# Minibinder design against a Spirochaeta thermophila Fido protein

The target is a Fido domain-containing protein from Spirochaeta thermophila, and the sequence used may be one domain of it. Its site is mostly helical and mixes hydrophobic patches with charged side chains, several of them arginines.

Target sequence: MPIAGTFCIPRIRESLQGFKKAFPSINRRLSVQREDFTDTLLEHILLAYQFLNRLLSRGIDIFSPAGLYALLEVNHLVMCGNDPATRLSFHLHIEETRRRYQENIDLILPWVRKARGKLPPFAFITEFYIKCLSHPQLFVEGNHRSGNILVNYLLVSEGFPPFIVTPETGYEYLELSGAVKFSSKEKVLDTVLPLKKAKKRLMRLFREHGDARYLA

Starting minibinder, 69 residues: MAFALIEAFFEKNGYDPDLLLDLLIESPEFPKFYQSFLKKFKEIKSLEEVFKYLDKNVKDIIKEYLKKK

The two are predicted to dock like this:
Amino acid sequence: MPIAGTFCIPRIRESLQGFKKAFPSINRRLSVQREDFTDTLLEHILLAYQFLNRLLSRGIDIFSPAGLYALLEVNHLVMCGNDPATRLSFHLHIEETRRRYQENIDLILPWVRKARGKLPPFAFITEFYIKCLSHPQLFVEGNHRSGNILVNYLLVSEGFPPFIVTPETGYEYLELSGAVKFSSKEKVLDTVLPLKKAKKRLMRLFREHGDARYLA
Amino acid sequence: MAFALIEAFFEKNGYDPDLLLDLLIESPEFPKFYQSFLKKFKEIKSLEEVFKYLDKNVKDIIKEYLKKK
Repeated sequence: MPIAGTFCIPRIRESLQGFKKAFPSINRRLSVQREDFTDTLLEHILLAYQFLNRLLSRGIDIFSPAGLYALLEVNHLVMCGNDPATRLSFHLHIEETRRRYQENIDLILPWVRKARGKLPPFAFITEFYIKCLSHPQLFVEGNHRSGNILVNYLLVSEGFPPFIVTPETGYEYLELSGAVKFSSKEKVLDTVLPLKKAKKRLMRLFREHGDARYLA
Repeated sequence: MAFALIEAFFEKNGYDPDLLLDLLIESPEFPKFYQSFLKKFKEIKSLEEVFKYLDKNVKDIIKEYLKKK
């Protein structure tokens, strides 16, 4: 069956512009501060959503062979945009990202095959997000942005509205996302407890703050 | 990497950029080519080289795919 919705790019742009304006204030409150949320970064995120609309309209499973190539392309769009000359100028970073992705997605796919269809959708999707961000991270860079975008693809594919960060949700989301980054996939017992709590809060955030206005 | 470059090649040659997804899903030959392109691209130094490689290796796959449509 075709997927019911696609991303509404103008509404996502509008909300991300508001978040960009609020970002310096949010960033000062974070436990671990982030680099600026620039216009270039925002445009690259929008390119990724535009790209994923082409997959949504075709009903492509992101975990199919075609989907796995697209998953990597989301990160390339986030980091480098879609200009061919720019892609070539960053070819070493792009190849290192492809190599790391191949190693790390191969670690995640057995879990996907086992858990998919057995876990509730929000539990599956949130755990996938965590696996993309924990050590080892799925990509060299841009894991937080790519992870959120991929979560949104999975949410919309399952018939749920996407979560786009706003000034009101930004602090909690970024704090939780940062907490996940300092974890690893094979955690010592003490770090597992904070990660389990972060997972519950992320899942609640995705479930409660997904918004249908971001669907076209 | 490969989506943006192949789509640019498609636009240059008058193909629909969405053909890339069609080829990955439906063409028996294109996924093999795509894997070869990813490996070759590790060593590519210019856009001219990319387009020359694509011109040499992908047009026949596209032709056969479109012929069967």

Structures and outcomes are computed rather than measured, with binding changes reflecting how a structure predictor scores each interface. Each round modifies the best design so far and is compared with it. Residue names such as Y69 belong to the target unless marked as the binder's; numbered positions always belong to the binder.

## The N-terminus and neighboring helices

Round 1 combines M to V at position 1, L to Y at position 21, Y to W at position 34 and F to Y at position 41. The modelled interaction gets weaker, so the starting design stays. The original residues reach across the site, touching H91, L55, Y69 and L88 respectively. The variant cannot be placed reliably, and no single substitution can be blamed.

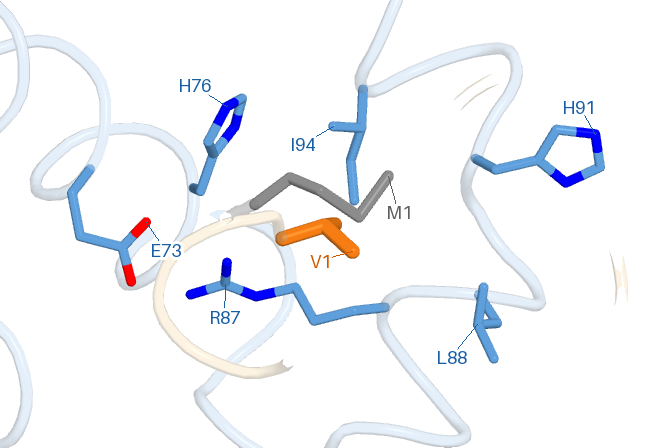
M to V at position 1, overlaid on the earlier pose near R87, H91 and I94, with the old side chain gray, the new one orange and target residues blue. Here and below, any dashes link polar atoms that lie close in one sampled model; a bond that most other predictions lack is treated as absent in the text.

Round 2 makes A to L at position 4 and L to A at position 38. The predicted effect is positive, and both carry forward. Leucine at position 4 keeps N82 and R87 and also reaches D83 and P84, plausibly covering that loop better. Position 38 trades a glancing contact with Y69 for one with R98. Either substitution could be responsible.

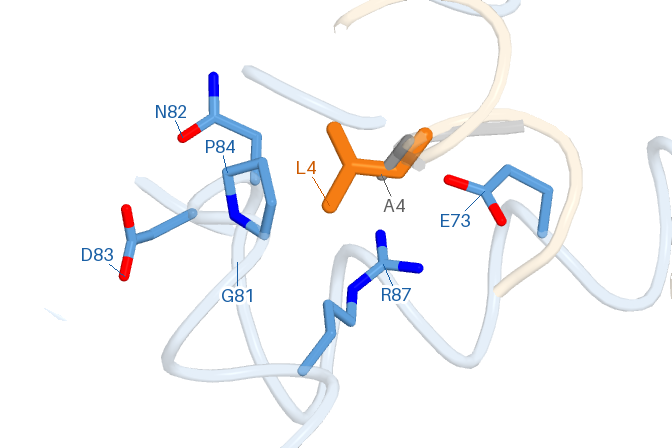
A to L at position 4, beside N82, D83, P84 and R87.

Round 3, D to E at position 22 with A to R at position 38, is far inferior by the score and is dropped. The original aspartate forms a salt bridge with R58, and the alanine lies beside R98. Arginine there may bring crowding and charge repulsion, though there is no dependable pose to confirm it.

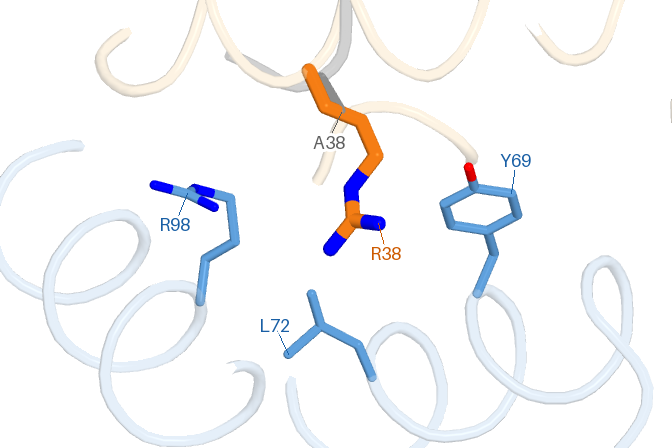
A to R at position 38, overlaid on the earlier pose near Y69, L72 and R98.

Round 4 pairs E to Y at position 7 with A to R at position 38. The modelled interaction gets much weaker, and neither is kept. Tyrosine cannot reproduce glutamate's salt bridge with R54. The new pose is uncertain, but suspicion falls on the arginine shared with round 3.

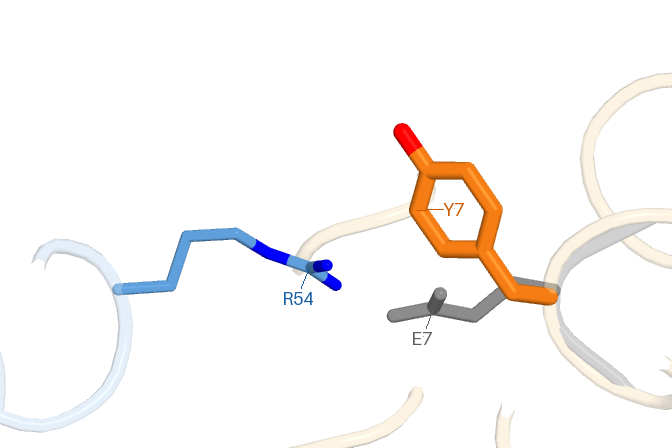
E to Y at position 7, overlaid on the earlier pose beside R54.

In round 5, L to H at position 5 has a negative predicted effect, so leucine stays. It rests against P84, a nonpolar ring that probably suits leucine better than polar histidine. The variant's own contacts are unresolved.

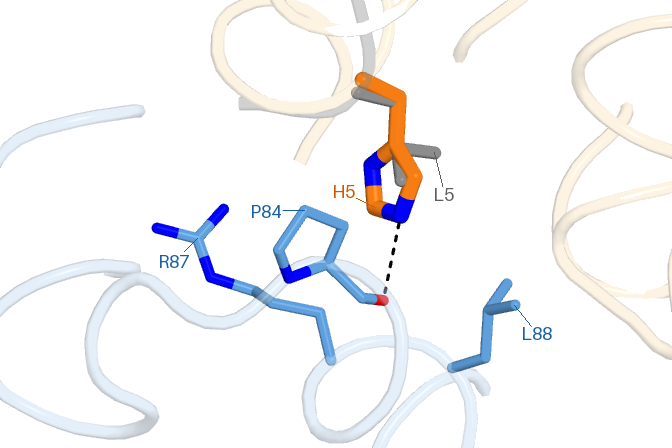
L to H at position 5, near P84, R87 and L88.

## Binder helix 3 and the chain ends

Round 6 introduces P to R at position 31 and K to R at position 69. The result is superior by the score, and both are retained. Position 31 now grazes P65 as well as Y69, while position 69 has no lasting contact before or after. Binder F41 gains a backbone hydrogen bond to H91, and binder F3 loses Y69 and A70. Removing proline may let helix 3 settle differently.

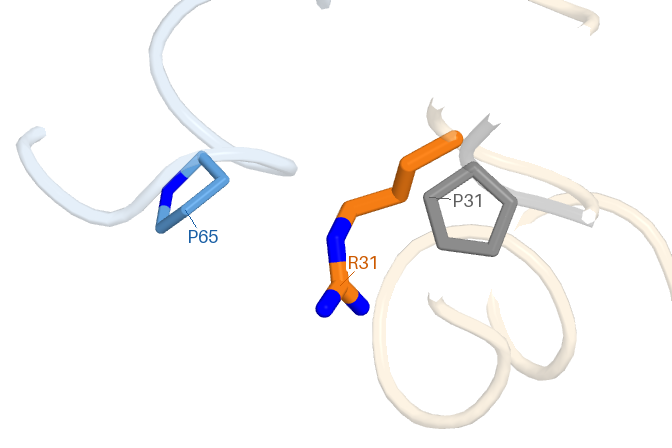
P to R at position 31, beside P65.

Round 7 tries M to S at position 1 and K to E at position 39. The predicted effect is strongly negative, and the pair is set aside. Serine adds a hydrogen bond to R87 but gives up methionine's packing against L88 and H91. Glutamate forms a salt bridge with R98 while approaching the like-charged E95. Binder Q35 also loses Y69, and binder F41 its bond to H91, so the losses may outweigh the new polar contacts.

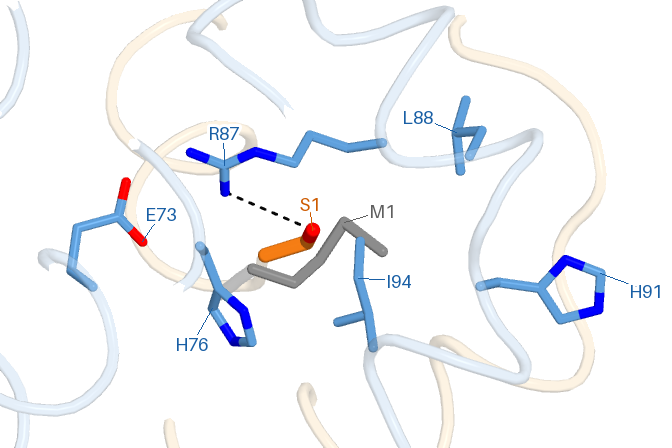
M to S at position 1, among H76, R87, L88, H91 and I94.

Round 8 repeats M to S at position 1 and K to E at position 39, adding D to G at position 18 and Q to D at position 35. The modelled interaction gets stronger, and all four carry forward. Glycine exchanges a salt bridge with R54 for a backbone hydrogen bond to R58. The new aspartate hydrogen-bonds to Y69, and binder R31 settles against P65 and Y69. Positions 1 and 39 behave much as in round 7, so the reversal points to one or both added substitutions.

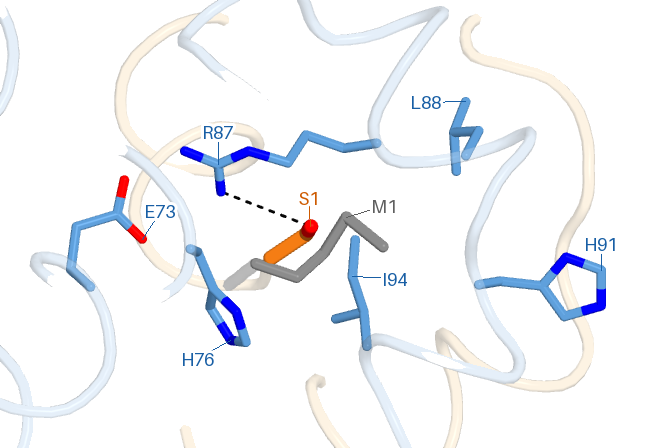
M to S at position 1, with E73, H76, R87 and I94.

Round 9, E to Q at position 7 with F to E at position 41, is far inferior by the score and is discarded. It removes both the charge that pairs with R54 and a ring lying against L88 and H91. Without a trustworthy pose, the cause remains open.

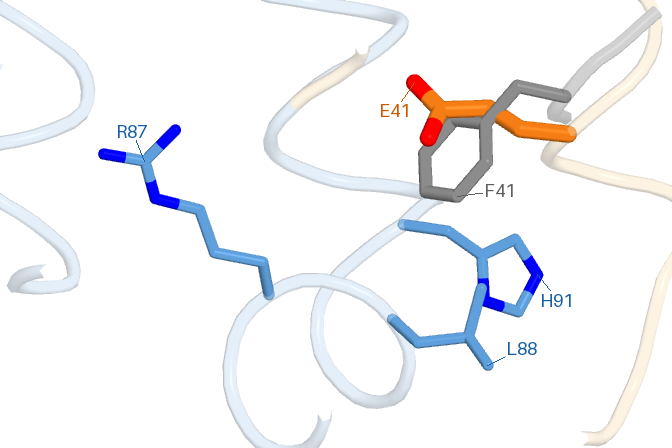
F to E at position 41, near R87, L88 and H91.

## The target's S64 and H91 regions

With I to Q at position 25, round 10 strengthens the modelled interaction and becomes the best design so far. Isoleucine offers only nonpolar contact with I60 and A66. Glutamine stays against A66 and hydrogen-bonds to its backbone and to S64. An amide probably suits this spot because the start of a helix exposes unpaired backbone groups.

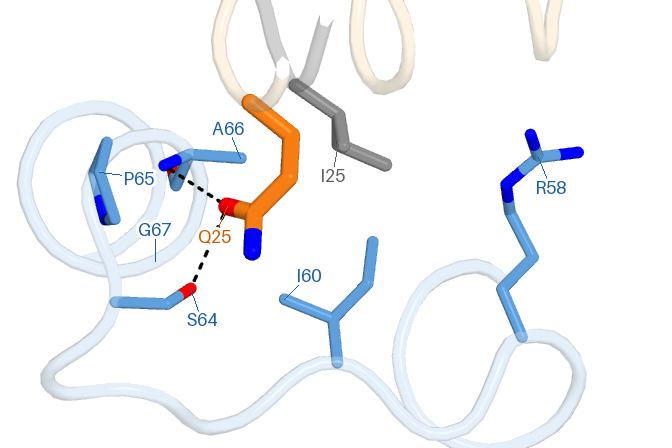
I to Q at position 25, beside I60, S64, P65 and A66.

Round 11 makes K to N at position 42 and E to L at position 43. The predicted effect is about neutral, and neither is adopted. Position 42 shifts from E95 to H91, which position 43 releases. Binder E39 loses both its attraction to R98 and its repulsion from E95, changes that may cancel.

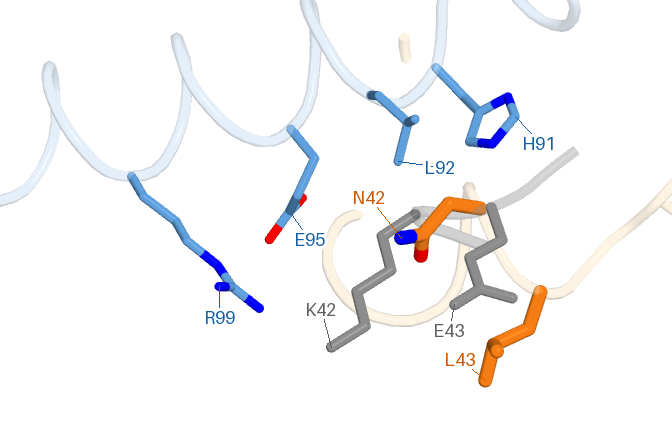
K to N at position 42 and E to L at position 43, near H91 and E95.

Round 12 combines F to E at position 41 with I to F at position 44. It is superior by the score, and both are kept. By now the phenylalanine at position 41 has no stable contact to lose, unlike in round 9. Both new residues only brush L88, which the isoleucine packs against, so local contacts do not explain the gain. It may be indirect: binder S1 gains E73 and H76, and binder K42 reaches H91.

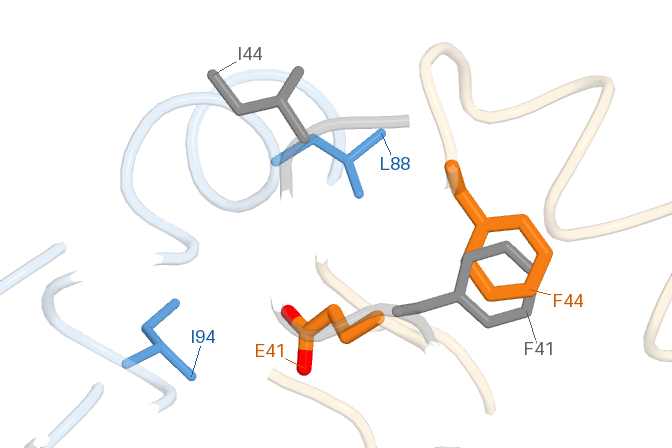
I to F at position 44 and F to E at position 41 near L88 and I94, with the old binder overlaid on the new pose.

## The target's R54 to Y69 surface

In round 13, E to Y at position 7 leaves the modelled interaction essentially unchanged, and glutamate stays. Tyrosine lies against R54, apparently compensating for the lost salt bridge. This further implicates the arginine in round 4, although the surrounding design now differs.

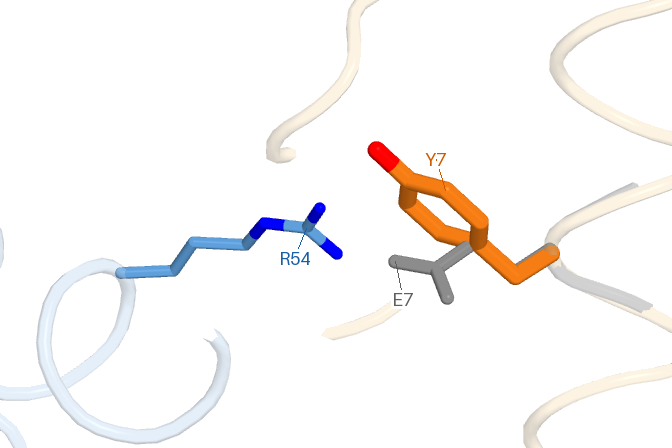
E to Y at position 7, beside R54.

Round 14 brings F to Y at position 3, L to V at position 21, L to R at position 24 and E to L at position 41. The predicted effect is strongly negative, and none is retained. The first three original residues cover a largely hydrophobic surface including F51, L55, I60, A66 and Y69, while the glutamate is peripheral. Added polarity or lost bulk could disrupt that packing, but the variant has no reliable placement.

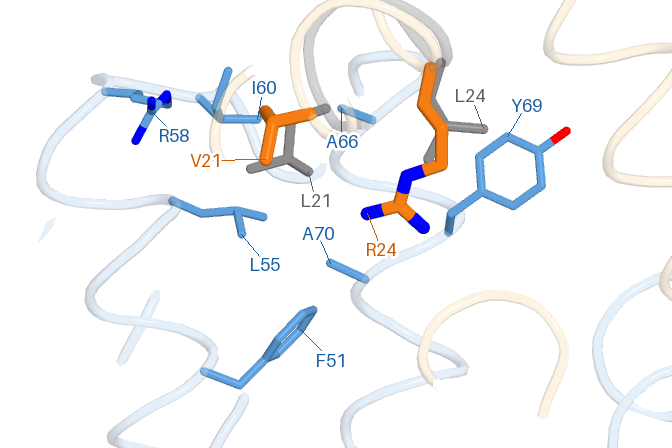
L to V at position 21 and L to R at position 24, near L55, I60, A66 and Y69.

Round 15, R to W at position 31 with V to F at position 50, greatly weakens the modelled interaction and is rejected. Tryptophan loses P65 and only skims Y69, while phenylalanine loses valine's contact with L88. Hydrogen bonds to R58, S64 and R87 also disappear, suggesting that one or both rings displace the binder.

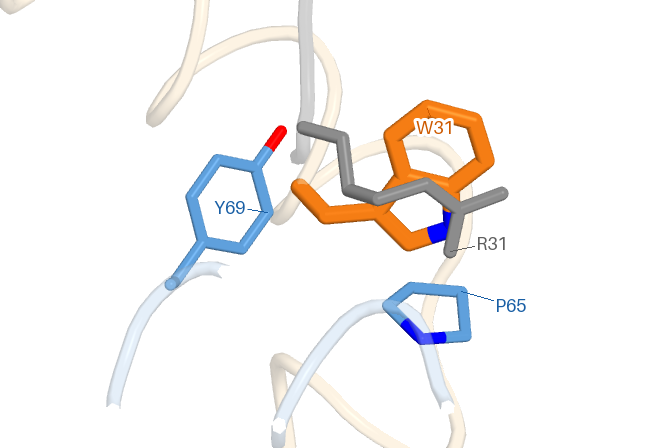
R to W at position 31, beside P65 and Y69.

Round 16 makes Q to F at position 25 and A to D at position 38. The variant is far inferior by the score and goes no further. Phenylalanine touches S64 and A66 but cannot make glutamine's hydrogen bonds. Aspartate adds a salt bridge to the existing R98 contact. The lost bonds are a likely cost, though position 38 may also prefer a small side chain.

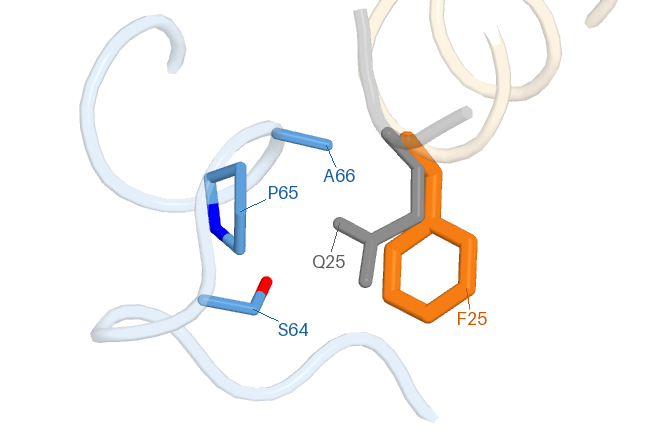
Q to F at position 25, beside S64, P65 and A66.

In round 17, D to H at position 35 is roughly level by the score, so aspartate remains. Both residues touch Y69 and hydrogen-bond to it, which suggests that negative charge is not essential here.

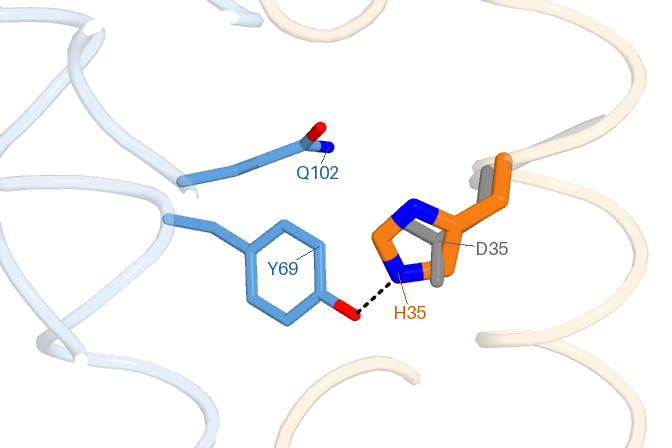
D to H at position 35, near Y69 and Q102.

## The whole interface

The overall best design comes from round 12 and is far superior to the start by the score, with a confidently predicted interface. It carries the substitutions from rounds 2, 6, 8, 10 and 12.

Final sequence: SAFLLIEAFFEKNGYDPGLLLDLLQESPEFRKFYDSFAEKEKEFKSLEEVFKYLDKNVKDIIKEYLKKR

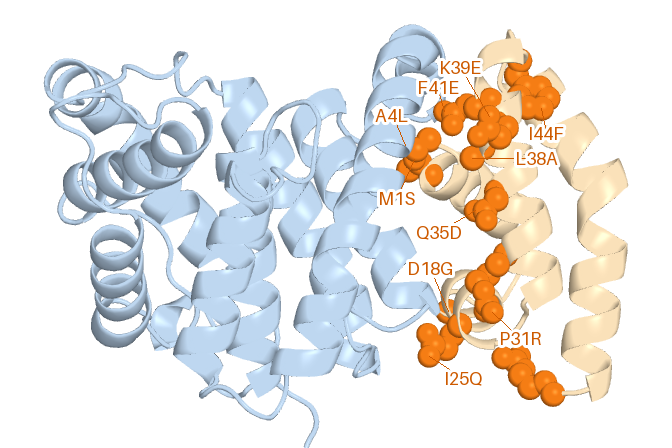
The final complex, with the target pale blue, the binder pale orange and side chains that differ from the start as orange spheres.

The predictions favor two hydrophobic patches on the binder. Leucines at positions 4, 5 and 47 and valine at position 50 cover the region around P84 and L88. Phenylalanine at position 3 and leucines at positions 21 and 24 cover the surface from F51 to Y69.

Around these, they favor polar partners, most clearly glutamine at position 25 for S64 and the A66 backbone. Position 35 suits a hydrogen-bonding partner for Y69, and position 7 accepts glutamate or tyrosine against R54. Serine at position 1, glycine at position 18, arginine at position 31, alanine at position 38 and acids facing R58 and R98 are supported only in combination.

The predictions argue against histidine at position 5. Less certainly, because these come with other substitutions, they disfavor arginine at position 38, aromatic rings at positions 25, 31 and 50, and charge within the hydrophobic patches.